A binder for this bacterial toxin has to cover a surface of mixed chemistry. Hydrophobic and aromatic side chains on the target's strands and loops lie among arginines, aspartates and exposed backbone, so nonpolar surface must be buried without leaving the neighbouring polar groups unpaired. The starting design is a helical minibinder of 94 residues. All structures and effects on binding here are computational predictions, not experimental measurements.

Target: MRIRLSAAARRDLSGIWSYSAEKWDRAQADRYIRVIADGFDRLAAGTAKSRSADDIRRGYFKLVVGSHVVFYRKGASDVIEVVRILHQQMDFDRHL

Starting binder: EEEEEYSAAFVRRVKFFANNALEIIEFLLEDPDASERNLRRLRRIRARVRRILASPTWSRRIIRRLQRAHEEFIAFLNRDDDEEEEEEEEEEEQ

The two are predicted to dock like this:
Amino acid sequence: MRIRLSAAARRDLSGIWSYSAEKWDRAQADRYIRVIADGFDRLAAGTAKSRSADDIRRGYFKLVVGSHVVFYRKGASDVIEVVRILHQQMDFDRHL
Amino acid sequence: EEEEEYSAAFVRRVKFFANNALEIIEFLLEDPDASERNLRRLRRIRARVRRILASPTWSRRIIRRLQRAHEEFIAFLNRDDDEEEEEEEEEEEQ
Repeated sequence: MRIRLSAAARRDLSGIWSYSAEKWDRAQADRYIRVIADGFDRLAAGTAKSRSADDIRRGYFKLVVGSHVVFYRKGASDVIEVVRILHQQMDFDRHL
Repeated sequence: EEEEEYSAAFVRRVKFFANNALEIIEFLLEDPDASERNLRRLRRIRARVRRILASPTWSRRIIRRLQRAHEEFIAFLNRDDDEEEEEEEEEEEQ
């Protein structure tokens, strides 16, 4: 299977990187993006522990990767389309 | 009780995460097959986040309220069907 990111998912990733780089540093942000990318690789290999999201949006799946939930669907021709990526926690401990 | 003044850059980052959640909620609300129970809960969360984002000031208390609304959305997303029913029954009792 192949991974394809929607435009919205690419924007989600960009925001995650920017937040992570500001919270920690660029090197940590890069490492965290690799954690998410490894989750995509597991989806493509069929080894990810994902859950159906049919009760929320029919035909979609969700996968927890690090601190994020990845929403995806299976398209034609063995393509997995990642549609959105959501941060699980708003961690602003620097100011809280 | 003091309200802290946060930088514009920090507030923009907070708003980014909140708007990301709102966009995903809108995506989920577009499903014609979604249960009415799920739609009601999503609309309630959306309303809470929108109201907080409309706040004229950004204090620690406002940010904590936003975190709590976001956590509710995440709990909704991570529930099992059986756990969701149990969780909703507890909320209704309160």

Mutations are always in the binder. Each variant is compared with the parent sequence, meaning the best design at that point.

The predicted effect of L28Q is that binding gets weaker. Leu28, in the binder's first helix, rests against target Ile56. The glutamine variant cannot be placed reliably on the target, so its contacts are unknown, but a polar amide is plausibly a poor partner for an isoleucine. The starting design remains the parent.

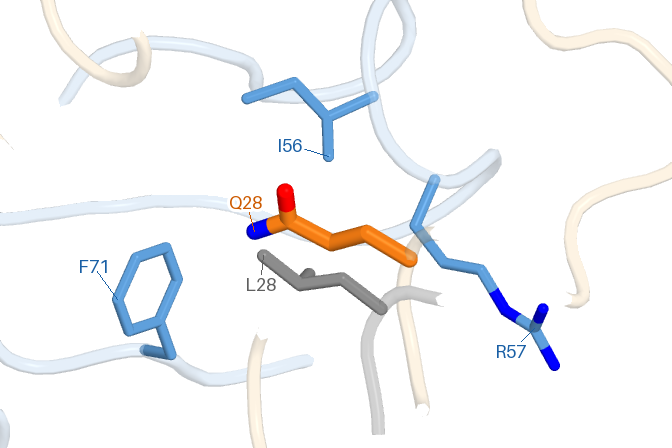
L28Q near target Ile56, Arg57 and Phe71, with the old side chain gray, the new one orange and the target's residues blue. The close-ups each come from a single predicted structure, whose polar contacts are dashed; some don't hold up in repeat predictions, and the text doesn't count them.

If I74V were made, binding would be expected to improve. In the binder's third helix, Ile74 lies against target Leu86 and Gln88. Valine, one carbon smaller, keeps only Gln88, while binder Arg13 picks up packing against target Tyr19 elsewhere. The smaller side chain may let the helices settle differently, though the local contacts alone do not explain the gain. I74V is carried forward.

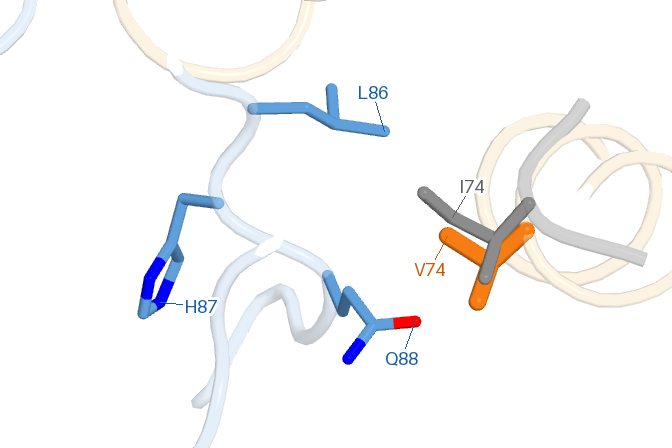
I74V with target Leu86, His87 and Gln88.

The predicted affinity of the F27I variant comes out behind the parent's. Binder Phe27, in the first helix, fits among target Arg57, Tyr60, Phe71 and Val83, and its backbone hydrogen-bonds to Arg57. With isoleucine, no dependable arrangement of the complex emerges. Since both residues are hydrophobic, the site seems to need the reach and flat face of the ring. Phe27 stays.

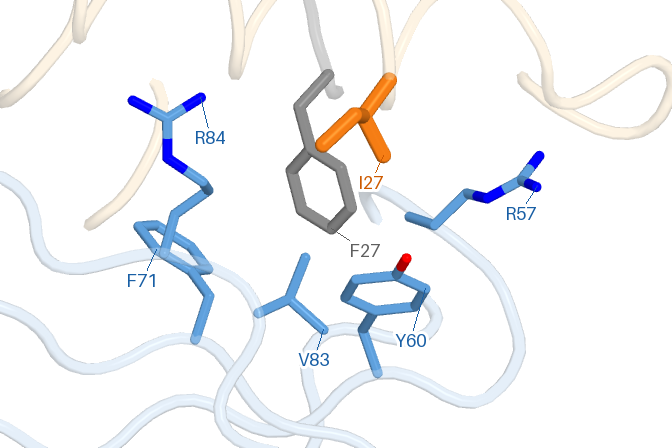
F27I among target Arg57, Tyr60, Phe71, Val83 and Arg84.

L28Q, now applied to the parent carrying Val74, is predicted to yield a much looser binder. Leucine still touches target Ile56 in this background, and glutamine again leaves the binding mode uncertain. The same direction in both backgrounds supports the idea that this position needs a nonpolar side chain. The mutation is dropped.

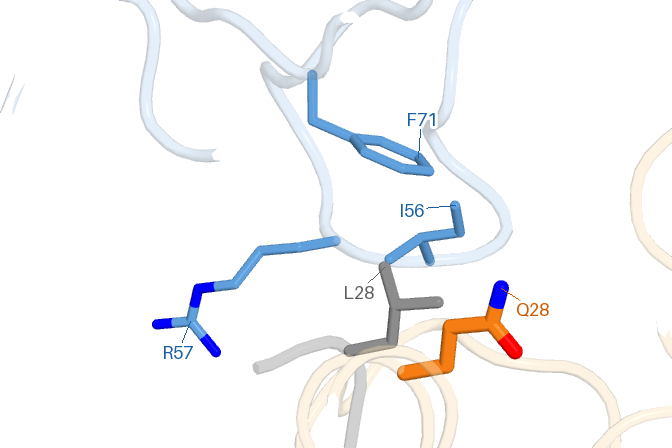
L28Q in the Val74 background, beside target Ile56, Arg57 and Phe71.

A18L is expected to weaken binding. Ala18, in the binder's first helix, only grazes target Met90. That might look like a gap to fill, but the leucine variant gives no trustworthy model of the complex. Perhaps there is too little room, either against the target or between the binder's own helices. The alanine is retained.

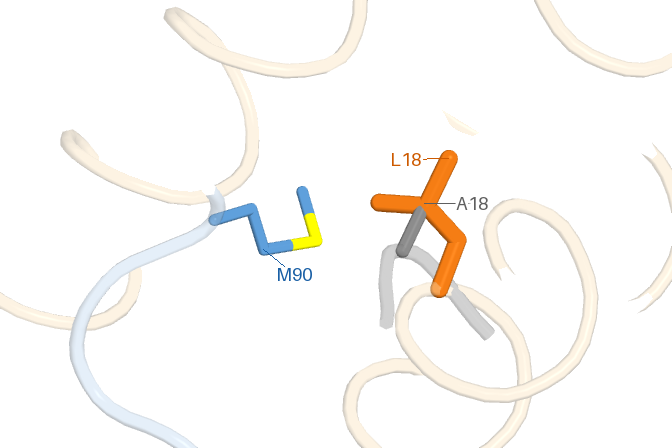
A18L next to target Met90.

If F27Y and S35G were made together, predicted binding would be severely compromised. Tyrosine adds a hydroxyl to the ring lying among target Arg57, Tyr60, Phe71 and Val83. Glycine adds flexibility to a binder loop where Ser35 makes a backbone-to-backbone hydrogen bond with target Asp55. The variant's placement is unresolved, and either a buried hydroxyl or a looser loop could be responsible. Neither mutation is kept.

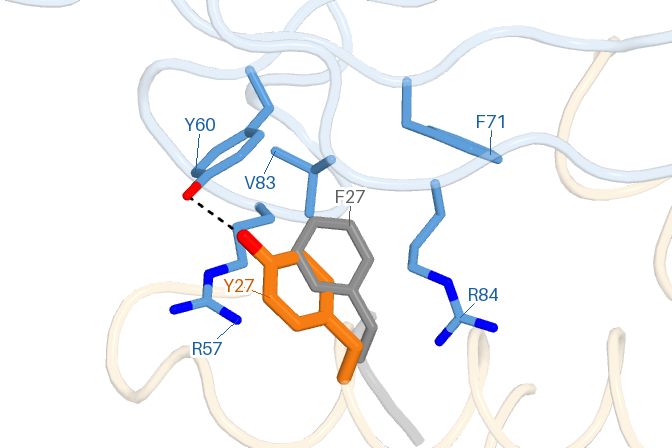
F27Y among target Arg57, Tyr60, Phe71, Val83 and Arg84.

The computed affinity of the A21L variant falls far behind the parent's. Binder Ala21, a turn along the helix from Ala18, brushes target Leu86. Leucine would match that neighbour chemically, yet the variant has no convincing docked position. As at position 18, crowding is a reasonable guess: a faint contact need not mean empty space. The parent is unchanged.

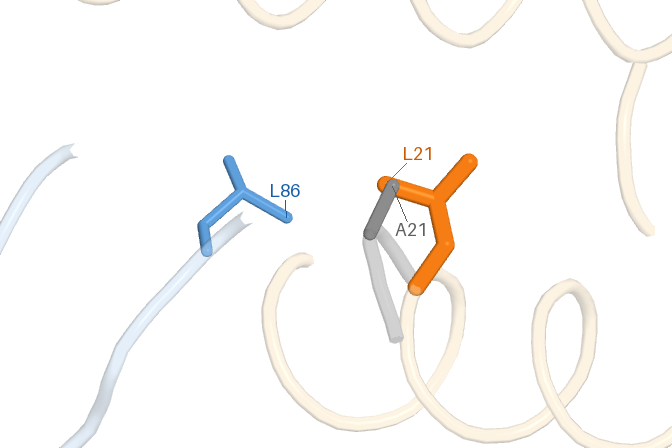
A21L next to target Leu86.

F10T, F17H and H70F, applied together, are expected to yield a looser binder. In the parent, binder Phe10 leans on target Phe92, and binder Phe17 on target Tyr19, His87, Met90 and Phe92. Binder His70 touches target Met90 and hydrogen-bonds to the backbone of His87. The variant makes the first helix more polar and removes the imidazole needed for that bond. Its geometry is too uncertain to show which matters most, and the set is discarded.

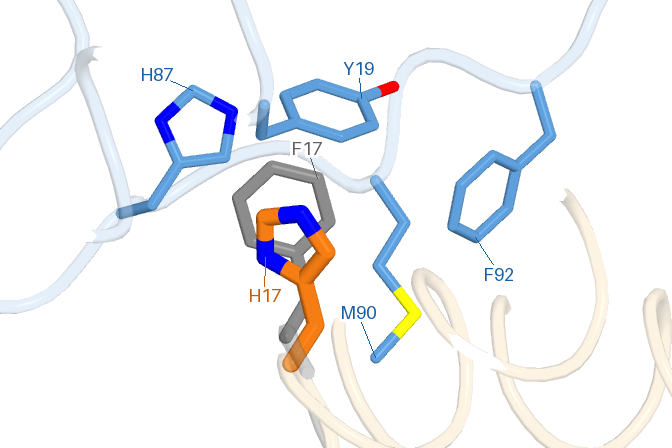
F17H, with the variant laid onto the earlier design's pose, near target Tyr19, His87, Met90 and Phe92.

The predicted effect of L28F with N78L is that binding gets stronger. Binder Phe28 keeps the leucine's contact with target Ile56 and extends to Arg57 and Phe71. At the end of the binder's third helix, Leu78 trades the asparagine's hydrogen bond to target Gln88 for packing on Val64 and Val69. Binder Asn20 loses its bond to the backbone of target Ile85, and binder Ile24 its contact with target Phe71. The added nonpolar burial seems to outweigh these losses, although the credit cannot be divided. Both mutations enter the parent.

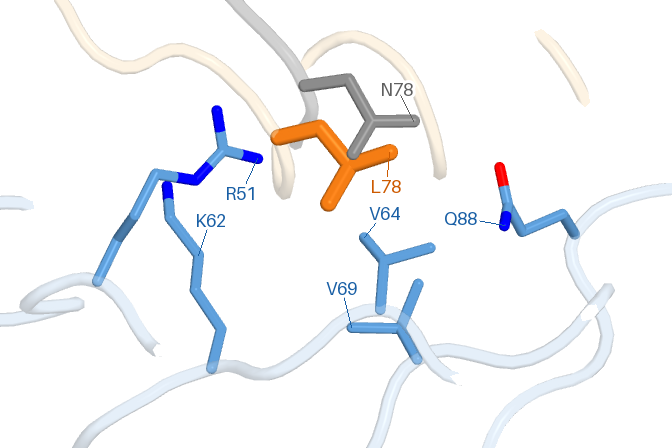
N78L with target Arg51, Lys62, Val64, Val69 and Gln88.

If A9R were made, binding would be expected to stay about the same. Ala9, early in the binder's first helix, has no lasting contact with the target. Arginine reaches target Glu22 and forms a salt bridge, and another appears between binder Arg79 and target Asp55. Exposed ion pairs often barely repay the cost of shedding water and ordering long side chains, which may be the case here. The parent keeps Ala9.

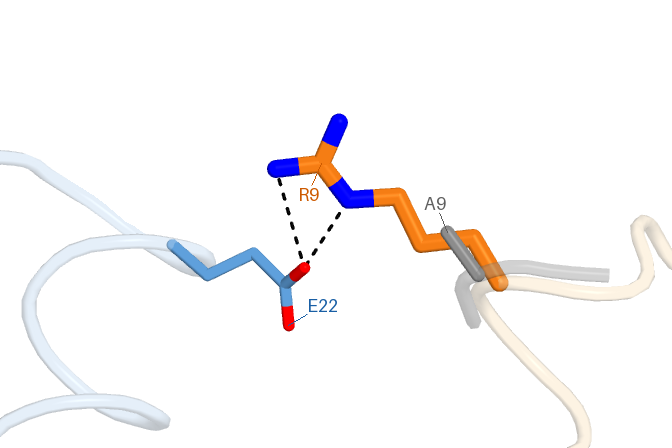
A9R with target Glu22.

With F10M, F27N and D80N combined, predicted affinity comes out far behind. Binder Phe10 had covered target Phe92 and His95, and binder Phe27 target Arg57, Tyr60 and Val83. Asp80, in a binder loop, had formed salt bridges with target Arg51 and Lys62. The variant gives up those rings and that charge, and no credible complex results. Asparagine at 27 is a suspect, given F27I, but is not tested alone. None of these is adopted.

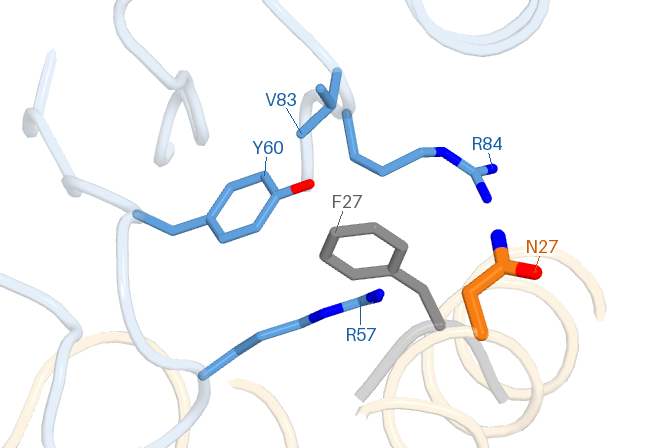
F27N, with the variant laid onto the earlier design's pose, near target Arg57, Tyr60, Val83 and Arg84.

V14W with E23L, both in the first helix, is predicted to yield a far looser binder. Binder Val14 touches target Phe92, whereas the bulky tryptophan sits on Met90. Binder Glu23 forms a salt bridge with target Arg84, despite lying near the like charge of target Asp12, and leucine hardly reaches that arginine. Binder Phe10 also loses target Phe92, and binder His70 loses target Gln89. Both the missing ion pair and the disturbed packing may contribute. The parent stands.

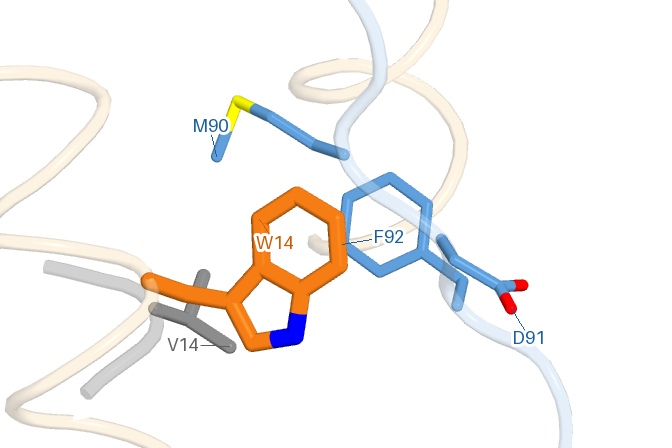
V14W with target Met90, Asp91 and Phe92.

The computed effect of F17V, D81K and E90A together is that binding gets much stronger. Binder Val17 meets the same target residues as the phenylalanine did: Tyr19, His87 and Met90. Beside it, binder Phe16 gains target Tyr19 and His87, and binder Val14 shifts from target Phe92 to Met90, while the salt bridge from binder Asp80 to target Arg51 disappears. A smaller residue at 17 may allow a closer fit. Positions 81 and 90, in the binder's acidic fourth helix, make no stable target contact before or after, but reducing negative charge could matter at a distance. No mutation is isolated, and all three are carried forward.

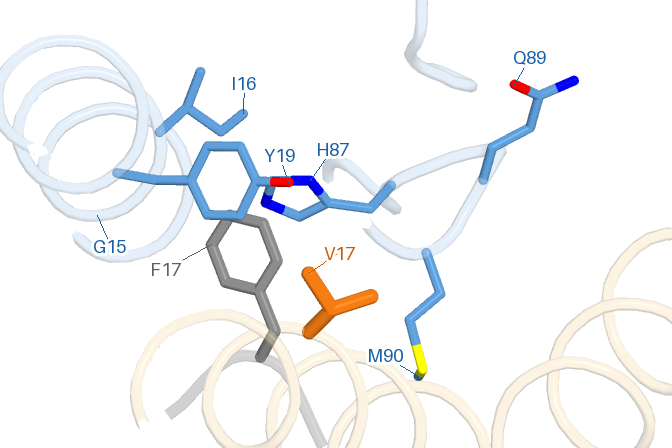
F17V among target Gly15, Ile16, Tyr19, His87, Gln89 and Met90.

Q67R would leave predicted binding essentially untouched. In the binder's third helix, Gln67 lies along target Met90 and hydrogen-bonds to the backbone of Asp91. Arginine keeps the packing but not the bond, suggesting that the aliphatic stretch common to both side chains matters more than the polar tip. Gln67 remains.

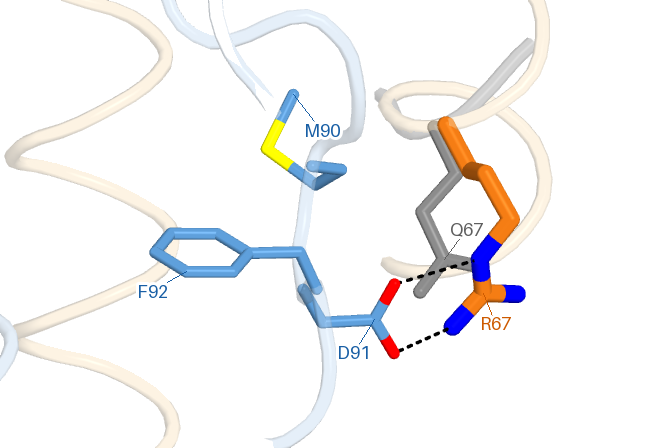
Q67R with target Met90, Asp91 and Phe92.

The modelled affinity of the variant with A9R, R13H and V17F comes out behind. Binder Arg9 again pairs with target Glu22. Binder His13 keeps target Tyr19 and exchanges the arginine's packing on Lys23 for a hydrogen bond to Glu22. The restored Phe17 touches target Ile16, Tyr19 and His87 but not Met90. Binder Phe16 loses target Tyr19 and His87, and binder Val14 returns from target Met90 to Phe92. This reversal fits the idea that a ring at 17 hinders neighbouring contacts, but R13H could also be responsible. The parent is retained.

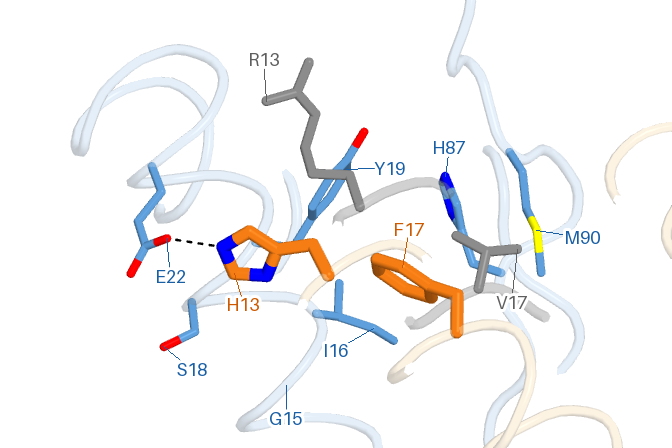
V17F and R13H with target Gly15, Ile16, Ser18, Tyr19, Glu22, His87 and Met90.

R13H with E84A is predicted to yield a looser binder. Binder His13 now lies against target Tyr19 and Phe92 instead of Tyr19 and Lys23. Ala84, in the binder's fourth helix, skims target Asp55, where the glutamate had no persistent contact. Binder Phe16 again loses target Tyr19 and His87, and binder Val17 loses Tyr19. Both His13 variants disturb this cluster, hinting that the arginine helps hold it, though R13H is never tested alone. Neither mutation is taken up.

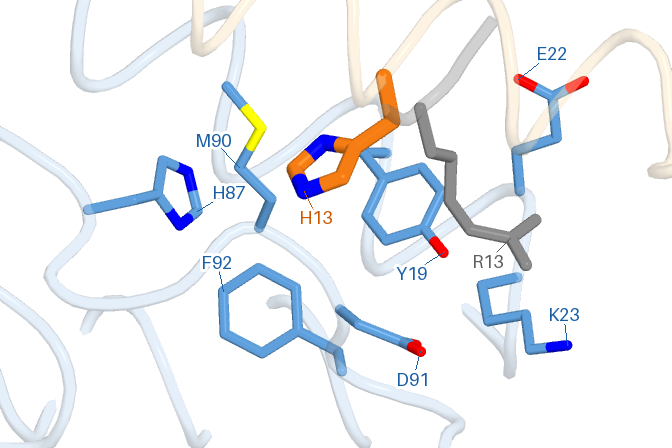
R13H with target Tyr19, Glu22, Lys23, His87, Met90, Asp91 and Phe92.

The best design overall carries F17V, L28F, I74V, N78L, D81K and E90A. It is predicted to bind far better than the start, with a confidently modelled interface.

Final binder: EEEEEYSAAFVRRVKFVANNALEIIEFFLEDPDASERNLRRLRRIRARVRRILASPTWSRRIIRRLQRAHEEFVAFLLRDKDEEEEEEEAEEEQ

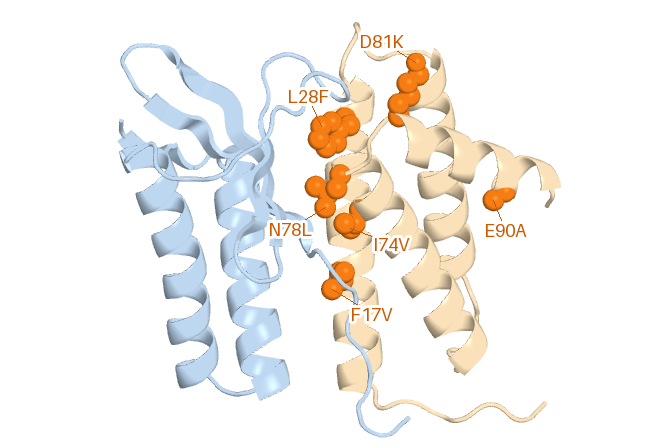
The final complex, with the target pale blue, the binder pale orange and the side chains that differ from the start as orange spheres.

The predictions favor a binder that covers two regions of this target. Around target Ile56, Arg57, Tyr60, Phe71 and Val83, they favor phenylalanine at binder position 27 and a large nonpolar residue at 28. Around target Tyr19, His87 and Met90, the preferred design has a compact Val17 flanked by Phe16, Val14 and Arg13, with Phe10 on target Phe92, although the evidence here comes from combined mutations. Between these regions, small residues suit binder positions 18 and 21, and valine does better than isoleucine at 74. The final model's polar contacts include binder Glu23 with target Arg84, and binder Asn20 and His70 with the target backbone at His87. Its Leu78, Lys81 and Ala90 come from favorable combinations, with their separate contributions unknown.

The predictions argue against glutamine at 28, replacing the phenylalanine at 27 and adding bulk at 18 or 21. More tentatively, they disfavor histidine at 13 and combining a bulky residue at 14 with loss of the acid at 23. Extra arginines at 9 or 67 bring no expected gain, so closely fitted packing appears to offer more on this surface than another exposed charge.